# Mutating a minibinder against a MaoC-like protein

The target, a MaoC-like domain-containing protein from Solirubrobacterales: MAHGPGRPGMTDRRFPGISDVVTQESINAYAELSGDYNPLHVDLEIAAASEFGGTIAHGPISFQSLFRSLTEGLDVEALPAGSSVSVTYRAPVRPGDAVTARIVRPADESAADGALAASCVNQDGVTVLSGSVLLPPA

The starting design, a 71-residue minibinder: MTLEEFKKFFRRLGARAITVEPEEEDENDPDDTEYTFTFSEDMTEEERKQFMKGMMILSSPEAIKKYLEEQ

Computed backbone of the complex, before any changes:
Amino acid sequence: MAHGPGRPGMTDRRFPGISDVVTQESINAYAELSGDYNPLHVDLEIAAASEFGGTIAHGPISFQSLFRSLTEGLDVEALPAGSSVSVTYRAPVRPGDAVTARIVRPADESAADGALAASCVNQDGVTVLSGSVLLPPA
Amino acid sequence: MTLEEFKKFFRRLGARAITVEPEEEDENDPDDTEYTFTFSEDMTEEERKQFMKGMMILSSPEAIKKYLEEQ
């Protein structure tokens, strides 16, 4: 396989880059909403002793800017039936992080119209999640 | 996040029709698992709106508290 950069995808201008700042207070509130009180999220002493060196956010906190970017870009209150969003975690989100959604048209011109690449990055440019979005035909 | 954590989250939001499918069952390395969220034909528009409302508030403790009081 040849080494060399492929053609980068282009930011899809329908979908704004939306940033959300995560705090320990929002993490604790999410624990109540979800019922997920895993000490790595809510217990500062246990989390400080862990490999993470401090608390980390629950996964869904990382997703929210992605879903907000999608709904604002489509001008809808909810994604239509038949939509799918696929994500893989790449790095933890920590209190104080700003998580920004990025939605990109694939560089491959043969890709389906409703297929988009997605990622969320933190303030340091670290990818915290990556994946894809499939939207049904308009 | 584990599959069980996703199930708890979805149940609290009332979103029974969203499917979370792991790429492979690898209980030794769940952090490498891809999770697919599908808004199925079985979901009503109101269920999809309720789920999105829950997703939109996650960075605001005050908004989460208000959401919980309204449920």

The site combined an exposed strand edge with a neighboring helical surface. The binder's second strand paired with that edge, Tyr35, Phe37 and Phe39 making backbone hydrogen bonds along the target from Gly82 to Val87. Its second helix covered the target's hydrophobic Phe63 and Phe67 and reached the loop from Glu77 to Ala81. Farther along, binder Leu58 and Ser59 hydrogen-bonded to target Gln64, and the third helix rested near target Glu25, Ser26 and Ala29.

Every structure here was modeled and every outcome predicted from the modeled interface, so nothing was measured. Each mutant was compared with the parent sequence, meaning the best design up to that point.

Mutant 1. Changing Pro61 to Gln, in the binder's third helix, left the ranking about the same. Proline had rested against target Glu25 and Ser26, whereas glutamine only grazed Ala29 and Glu32. Nearby, binder Ser59 lost its hydrogen bonds to target Gln64, while binder Lys7 met target Leu33. These shifts may have offset each other, and the mutation was not kept.

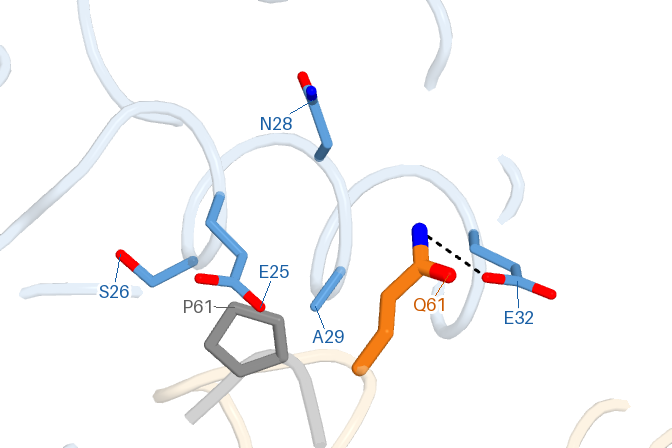
Pro61 to Gln, with the old side chain in gray, the new one in orange, and target Glu25, Ser26, Ala29 and Glu32 in blue. Here and below, any dashes link polar atoms that lie close in one sampled model; the text follows the consensus of the predictions, so the two can differ.

Mutant 2. Glu34 to Arg, on the second strand, was expected to enhance affinity. Both side chains merely brushed target Ser86, Val87 and Thr88, with arginine also reaching Ser132, so direct contacts did little to explain why the charge reversal helped. Next door, binder Tyr35 gained packing against target Tyr89, although binder Leu58 left target Ile61. Arg34 became part of the parent sequence.

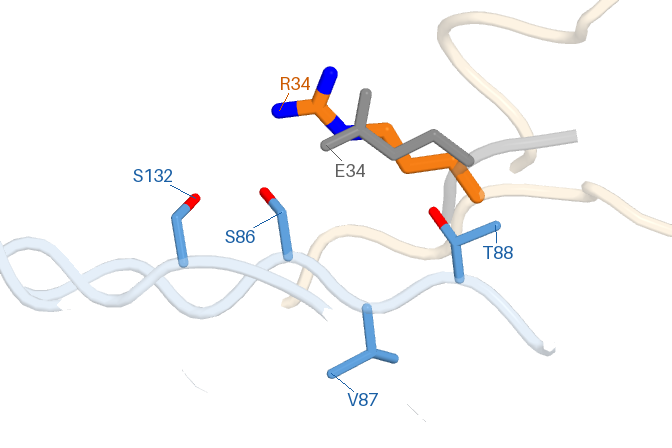
Glu34 to Arg beside target Ser86, Val87, Thr88 and Ser132.

Mutant 3. Phe39 to Tyr together with Ile64 to Val ranked worse. On the second strand, Phe39 had nestled among target Phe67, Leu79 and Ser83, with backbone bonds to Gly82 and Ser83. Tyrosine kept only the Leu79 contact, and the shorter valine in the third helix lost target Tyr30. The added hydroxyl may have disturbed strand pairing, but neither mutation was tested alone.

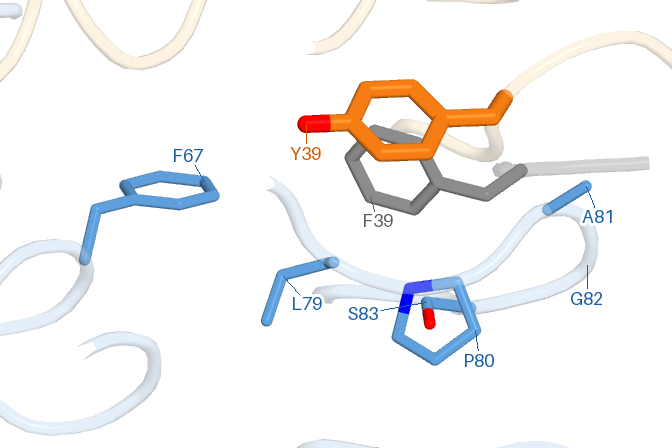
Phe39 to Tyr with target Phe67 and the stretch from Leu79 to Ser83.

Mutant 4. With Lys49 to His in its second helix, the binder was predicted to bind more weakly. Lysine had formed a salt bridge with target Glu77. Histidine, shorter and mostly uncharged at neutral pH, lay against Ala78 instead. Losing the charge pair probably outweighed a new hydrogen bond from binder Arg34 to target Ser86.

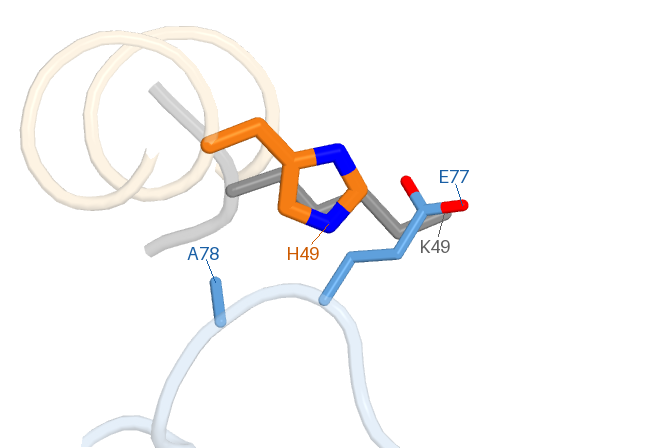
Lys49 to His next to target Glu77 and Ala78.

Mutant 5. Phe9 to Tyr and Glu41 to Leu were together expected to reduce affinity. In the first helix, residue 9 moved from target Leu33 to Ser34, while the new loop leucine packed against target Leu79 and Ser83 and made a backbone bond to the latter. The whole binder shifted, however, losing hydrogen bonds to target Ser86 and Val87 and bringing its Arg34 near the target's like-charged Arg90. The local gains seemed to come at the expense of the existing strand pairing.

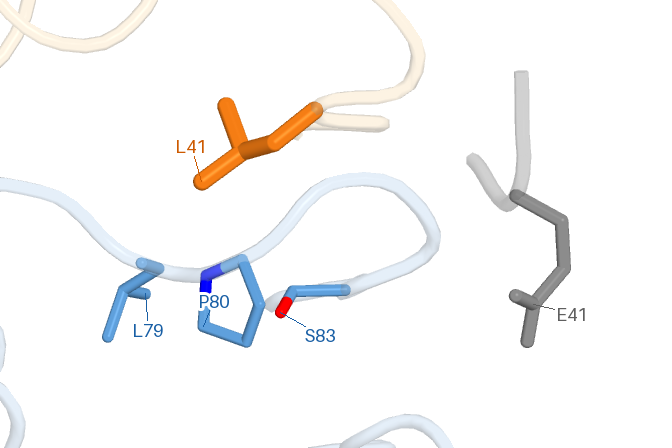
Glu41 to Leu near target Leu79, Pro80 and Ser83, with the old binder laid onto the new pose.

Mutant 6. Phe37 to Leu, in the middle of the pairing strand, ranked worse. The ring had touched target Phe63, Phe67 and Val85. Leucine preserved the backbone bond to Val85 but packed only against Phe63. Since both residues are hydrophobic, the result suggested that side-chain shape also mattered here.

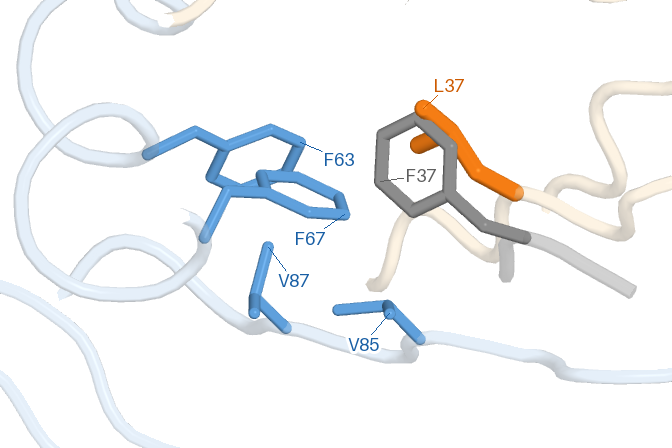
Phe37 to Leu among target Phe63, Phe67, Val85 and Val87.

Mutant 7. Lys53 to Phe made no appreciable difference to predicted affinity. Neither side chain at this second-helix position held a lasting contact with the target, so the ring had nothing obvious to contribute. Elsewhere, binder Lys7 gained a salt bridge to target Glu32 and binder Met55 slipped off target Phe63. The parent sequence kept Lys53.

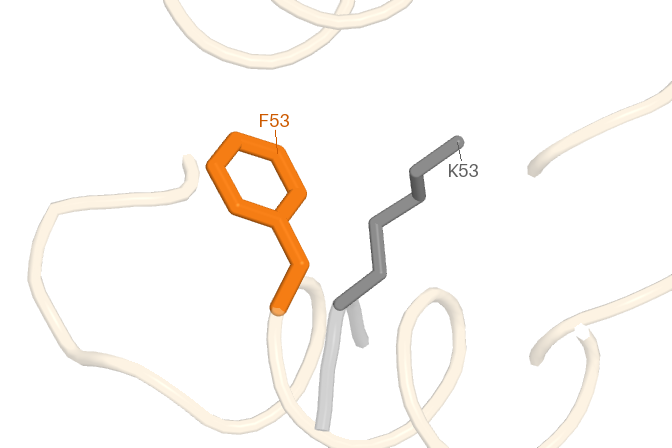
Lys53 to Phe, with no target residue close enough to be drawn.

Mutant 8. Weaker binding was predicted for Met55 to Ser. From the second helix, methionine had stretched across target Phe63, Gln64 and Phe67, of which serine reached only Phe67. A small polar group probably covered this largely hydrophobic patch poorly, and new contacts from binder Met1, Phe6 and Phe9 did not make up the difference.

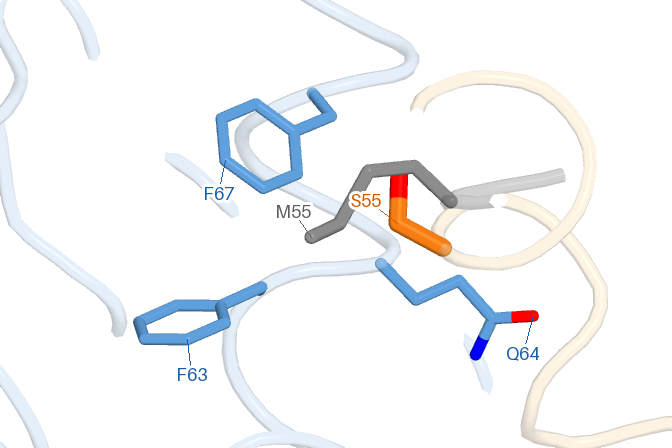
Met55 to Ser facing target Phe63, Gln64 and Phe67.

Mutant 9. Combining Arg34 to Ser with Phe37 to Trp gave a mutant that ranked worse. Serine hydrogen-bonded to target Thr88, and tryptophan retained the old ring's partners while adding target Val87. At target Tyr89, packing by binder Tyr35 gave way to a backbone bond from binder Thr33. These contacts offered no clear reason for the decline.

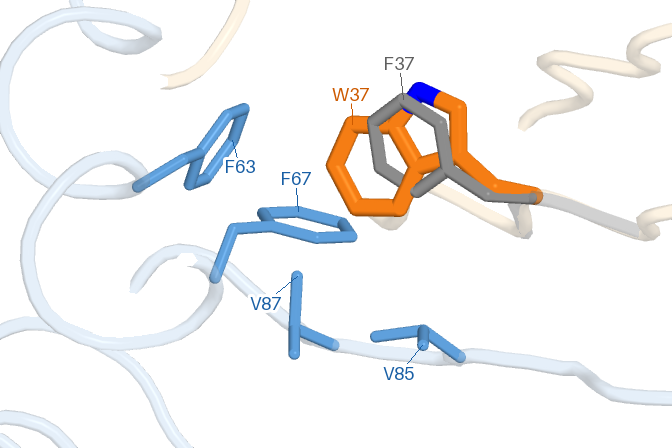
Phe37 to Trp with target Phe63, Phe67, Val85 and Val87.

Mutant 10. Met1 to Asn plus Leu58 to Phe was expected to reduce affinity. The first residue gave up only a faint contact with target Asp36. In the loop after the second helix, Leu58 had leaned on target Tyr30, whereas phenylalanine lay against Leu33. A poor fit for the larger ring was plausible, though the two mutations were not separated.

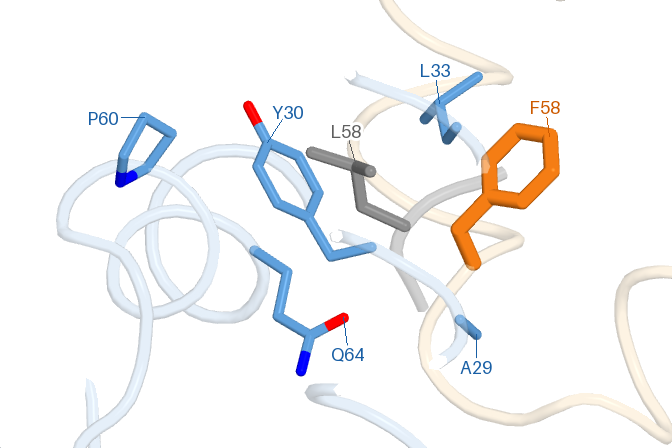
Leu58 to Phe near target Tyr30, Leu33, Pro60 and Gln64.

Mutant 11. The Phe37 to Tyr mutant was predicted to bind more weakly. Its ring still met target Phe63 and Phe67, and the backbone bond to Val85 survived, but packing against Val85 did not. A hydroxyl is costly to bury without a hydrogen-bond partner, which may be why tyrosine suited this nonpolar spot less well.

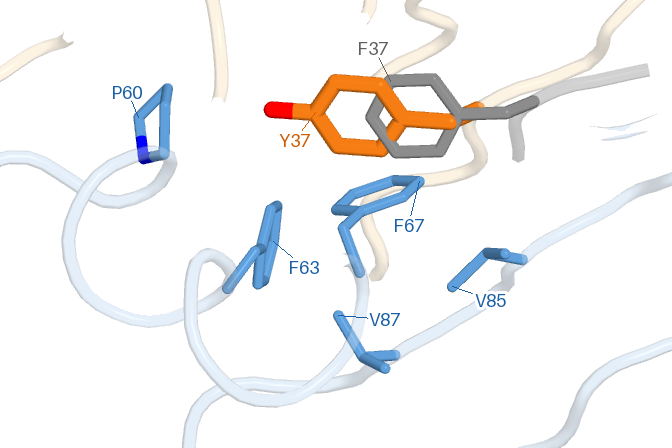
Phe37 to Tyr among target Pro60, Phe63, Phe67, Val85 and Val87.

Mutant 12. Met55 to Ser, now paired with Leu58 to Ser, ranked worse than the parent sequence. Residue 55 again lost target Phe63 and Gln64. Ser58 stayed against target Tyr30 and hydrogen-bonded to Gln64, while binder Phe37 stopped packing against target Val85. Ser55 had already been unfavorable alone, and the new polar contact did not rescue it.

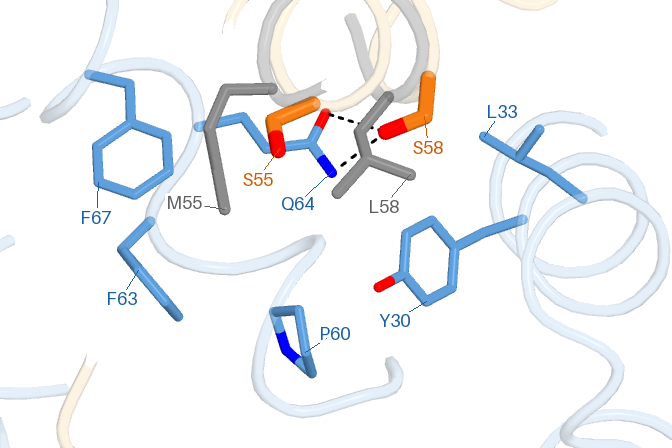
Met55 to Ser and Leu58 to Ser with target Tyr30, Phe63, Gln64 and Phe67.

Mutant 13. Reduced affinity was expected from Phe37 to Asp. The backbone bond to target Val85 persisted, but all packing against Phe63, Phe67 and Val85 disappeared. Placing a short, charged side chain among hydrophobic ones was the likely cost, even though binder Thr33 and Tyr35 gained contacts along the target strand.

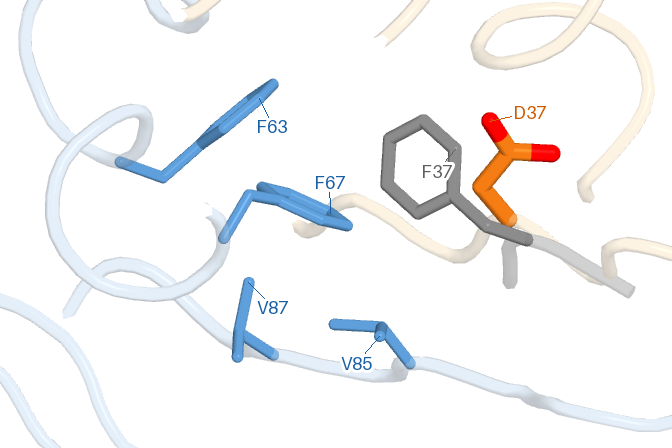
Phe37 to Asp facing target Phe63, Phe67, Val85 and Val87.

Mutant 14. Phe37 to Trp on its own ranked worse. As in mutant 9, tryptophan kept target Phe63, Phe67 and Val85 and extended to Val87, this time with no contact changes elsewhere. The contacts did not explain the result, although the bulky double ring may have fitted awkwardly. Touching more of the target did not guarantee a better prediction.

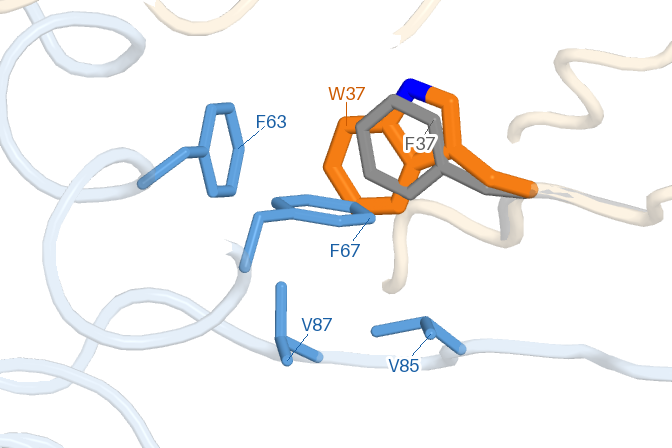
Phe37 to Trp beside target Phe63, Phe67, Val85 and Val87.

Mutant 15. A binder carrying Phe51 to Lys and Lys65 to Gln was predicted to bind more weakly. Phe51, in the second helix, had packed against target Phe67, but lysine found no stable partner, and binder Met55 also lost target Phe63. Residue 65, in the third helix, held no lasting target contact in either form. The missing aromatic packing was therefore the likelier cause, though it was not isolated.

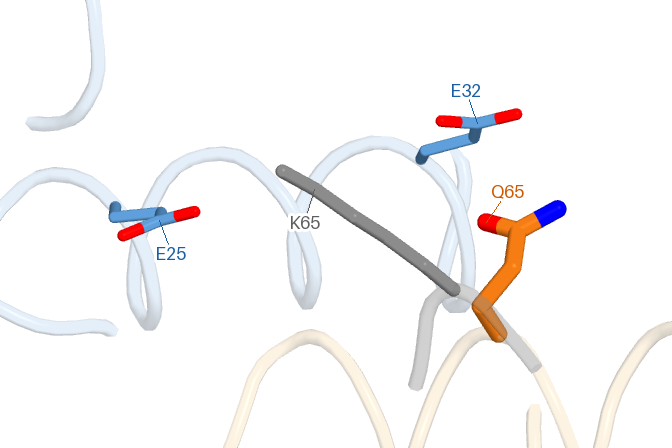
Lys65 to Gln, shown with target Glu25 and Glu32.

Mutant 16. Phe37 to Ile with Pro61 to Leu ranked better. Isoleucine, a beta-branched residue well suited to strands, kept target Phe63 and Phe67 and the backbone bond to Val85, though it no longer packed against Val85. Residue 61 moved from target Glu25 and Ser26 to Glu32. That glutamate also gained a salt bridge from binder Lys7, despite the approach of the binder's like-charged Glu4. Neither mutation could be credited alone, and both joined Arg34 in the parent sequence.

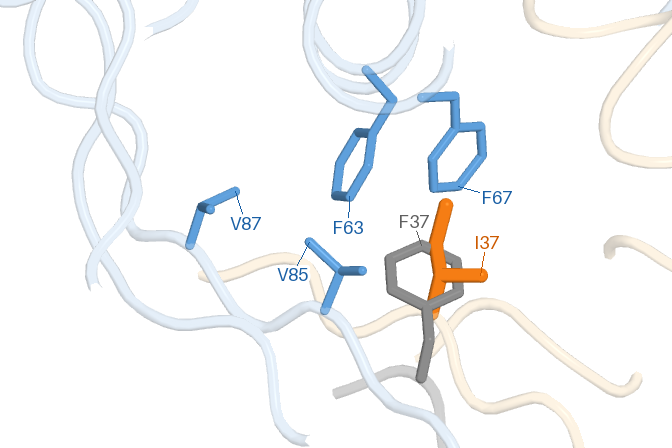
Phe37 to Ile among target Phe63, Phe67, Val85 and Val87.

Mutant 17. Met56 to Lys and Ile57 to Tyr, at the end of the second helix, were expected to enhance affinity greatly. Lysine's long carbon chain preserved methionine's packing against target Phe67 and Arg68. The residue now hydrogen-bonded to target Thr71, and its backbone bond switched from Gln64 to Arg68. Tyr57 lay against Arg68, where isoleucine had made no lasting contact, and binder Ile37, Leu58 and Ser59 gained packing too. Together, the mutations may have better matched a surface where aromatic and polar groups meet. Both were carried forward.

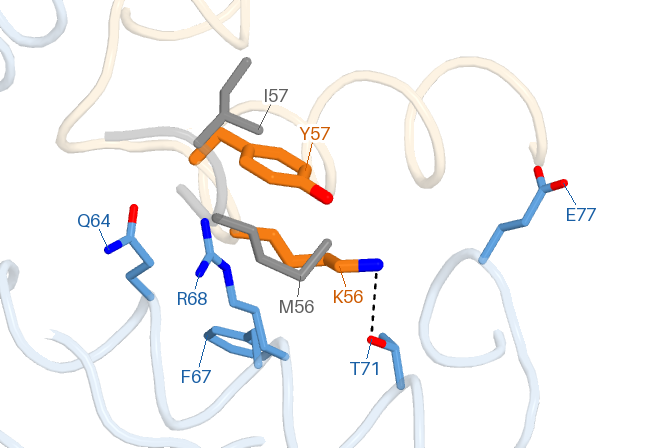
Met56 to Lys and Ile57 to Tyr with target Gln64, Phe67, Arg68, Thr71 and Glu77.

Mutant 18. Two loop mutations, Glu23 to Asp and Asp31 to Asn, ranked worse as a pair. Neither original residue had steadily engaged the target. Asp23 now touched and hydrogen-bonded to target Thr88, and Asn31 met target Arg90. Meanwhile, binder Lys56 lost its backbone bond to target Arg68. That loss may have outweighed the peripheral gains, but the contacts did not show how it arose.

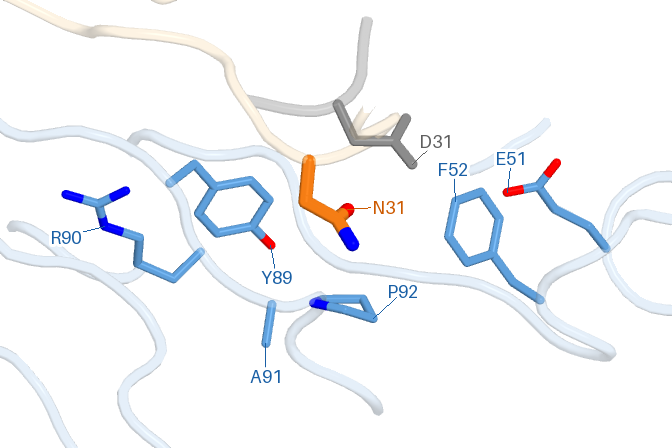
Asp31 to Asn near target Glu51, Phe52 and the stretch from Tyr89 to Pro92.

Mutant 19. With Met55 to Leu and Leu58 to Pro, the binder was predicted to bind far more weakly. Leu55 kept target Phe67 but lost Phe63. Pro58 still touched target Tyr30 and Gln64, but lost Ile61 and the backbone bond to Gln64. Proline restricts the backbone and lacks an amide hydrogen, so it may have distorted this loop. Consistent with that, binder Lys56 lost its backbone bond to target Arg68 and binder Ser59 left target Ser26. Each mutation's share of the drop remained unknown.

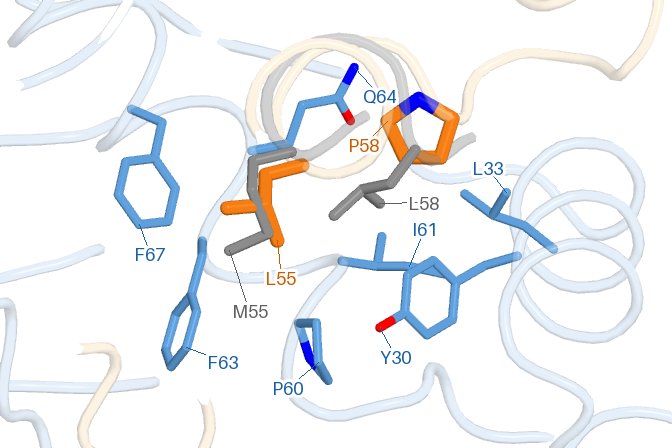
Met55 to Leu and Leu58 to Pro with target Tyr30, Ile61, Phe63, Gln64 and Phe67.

The best design overall was mutant 17, which ranked far better than the start and had a confidently predicted interface. It carried Glu34 to Arg, Phe37 to Ile, Met56 to Lys, Ile57 to Tyr and Pro61 to Leu.

Its sequence: MTLEEFKKFFRRLGARAITVEPEEEDENDPDDTRYTITFSEDMTEEERKQFMKGMKYLSSLEAIKKYLEEQ

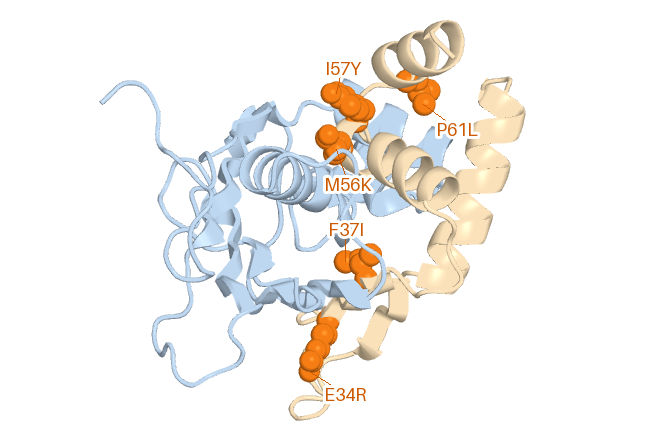
The final complex, with the target in pale blue, the binder in pale orange and the side chains that differ from the start as orange spheres.

Against this target, the predictions favored a binder strand whose backbone paired with the edge from Gly82 to Tyr89, through binder Thr33, Tyr35, Ile37 and Phe39. They also favored hydrophobic cover for target Phe63 and Phe67, supplied by that strand and by binder Met52 and Met55. Position 37 was selective: leucine, tyrosine, tryptophan and aspartate all ranked below phenylalanine, and isoleucine was tested only alongside Leu61. At position 34, arginine was preferred to glutamate.

Around that core, the favored design set positive charges against the target's acids, with binder Lys49 at target Glu77 and binder Lys7 at target Glu32. It combined packing and hydrogen bonding at target Arg68 and Thr71 through the Lys56 and Tyr57 pair, held target Gln64 with the loop of Leu58 and Ser59, and surrounded target Leu33 with hydrophobic side chains from the first and third helices.

The predictions argued against a small polar residue at binder position 55 and against giving up the salt bridge at 49. On the less direct evidence of paired mutations, they also disfavored tyrosine at 39, lysine at 51, phenylalanine at 58 and especially proline at 58 combined with leucine at 55. Extra contacts at the rim were not favored when they came with a loss of core packing or established backbone hydrogen bonds.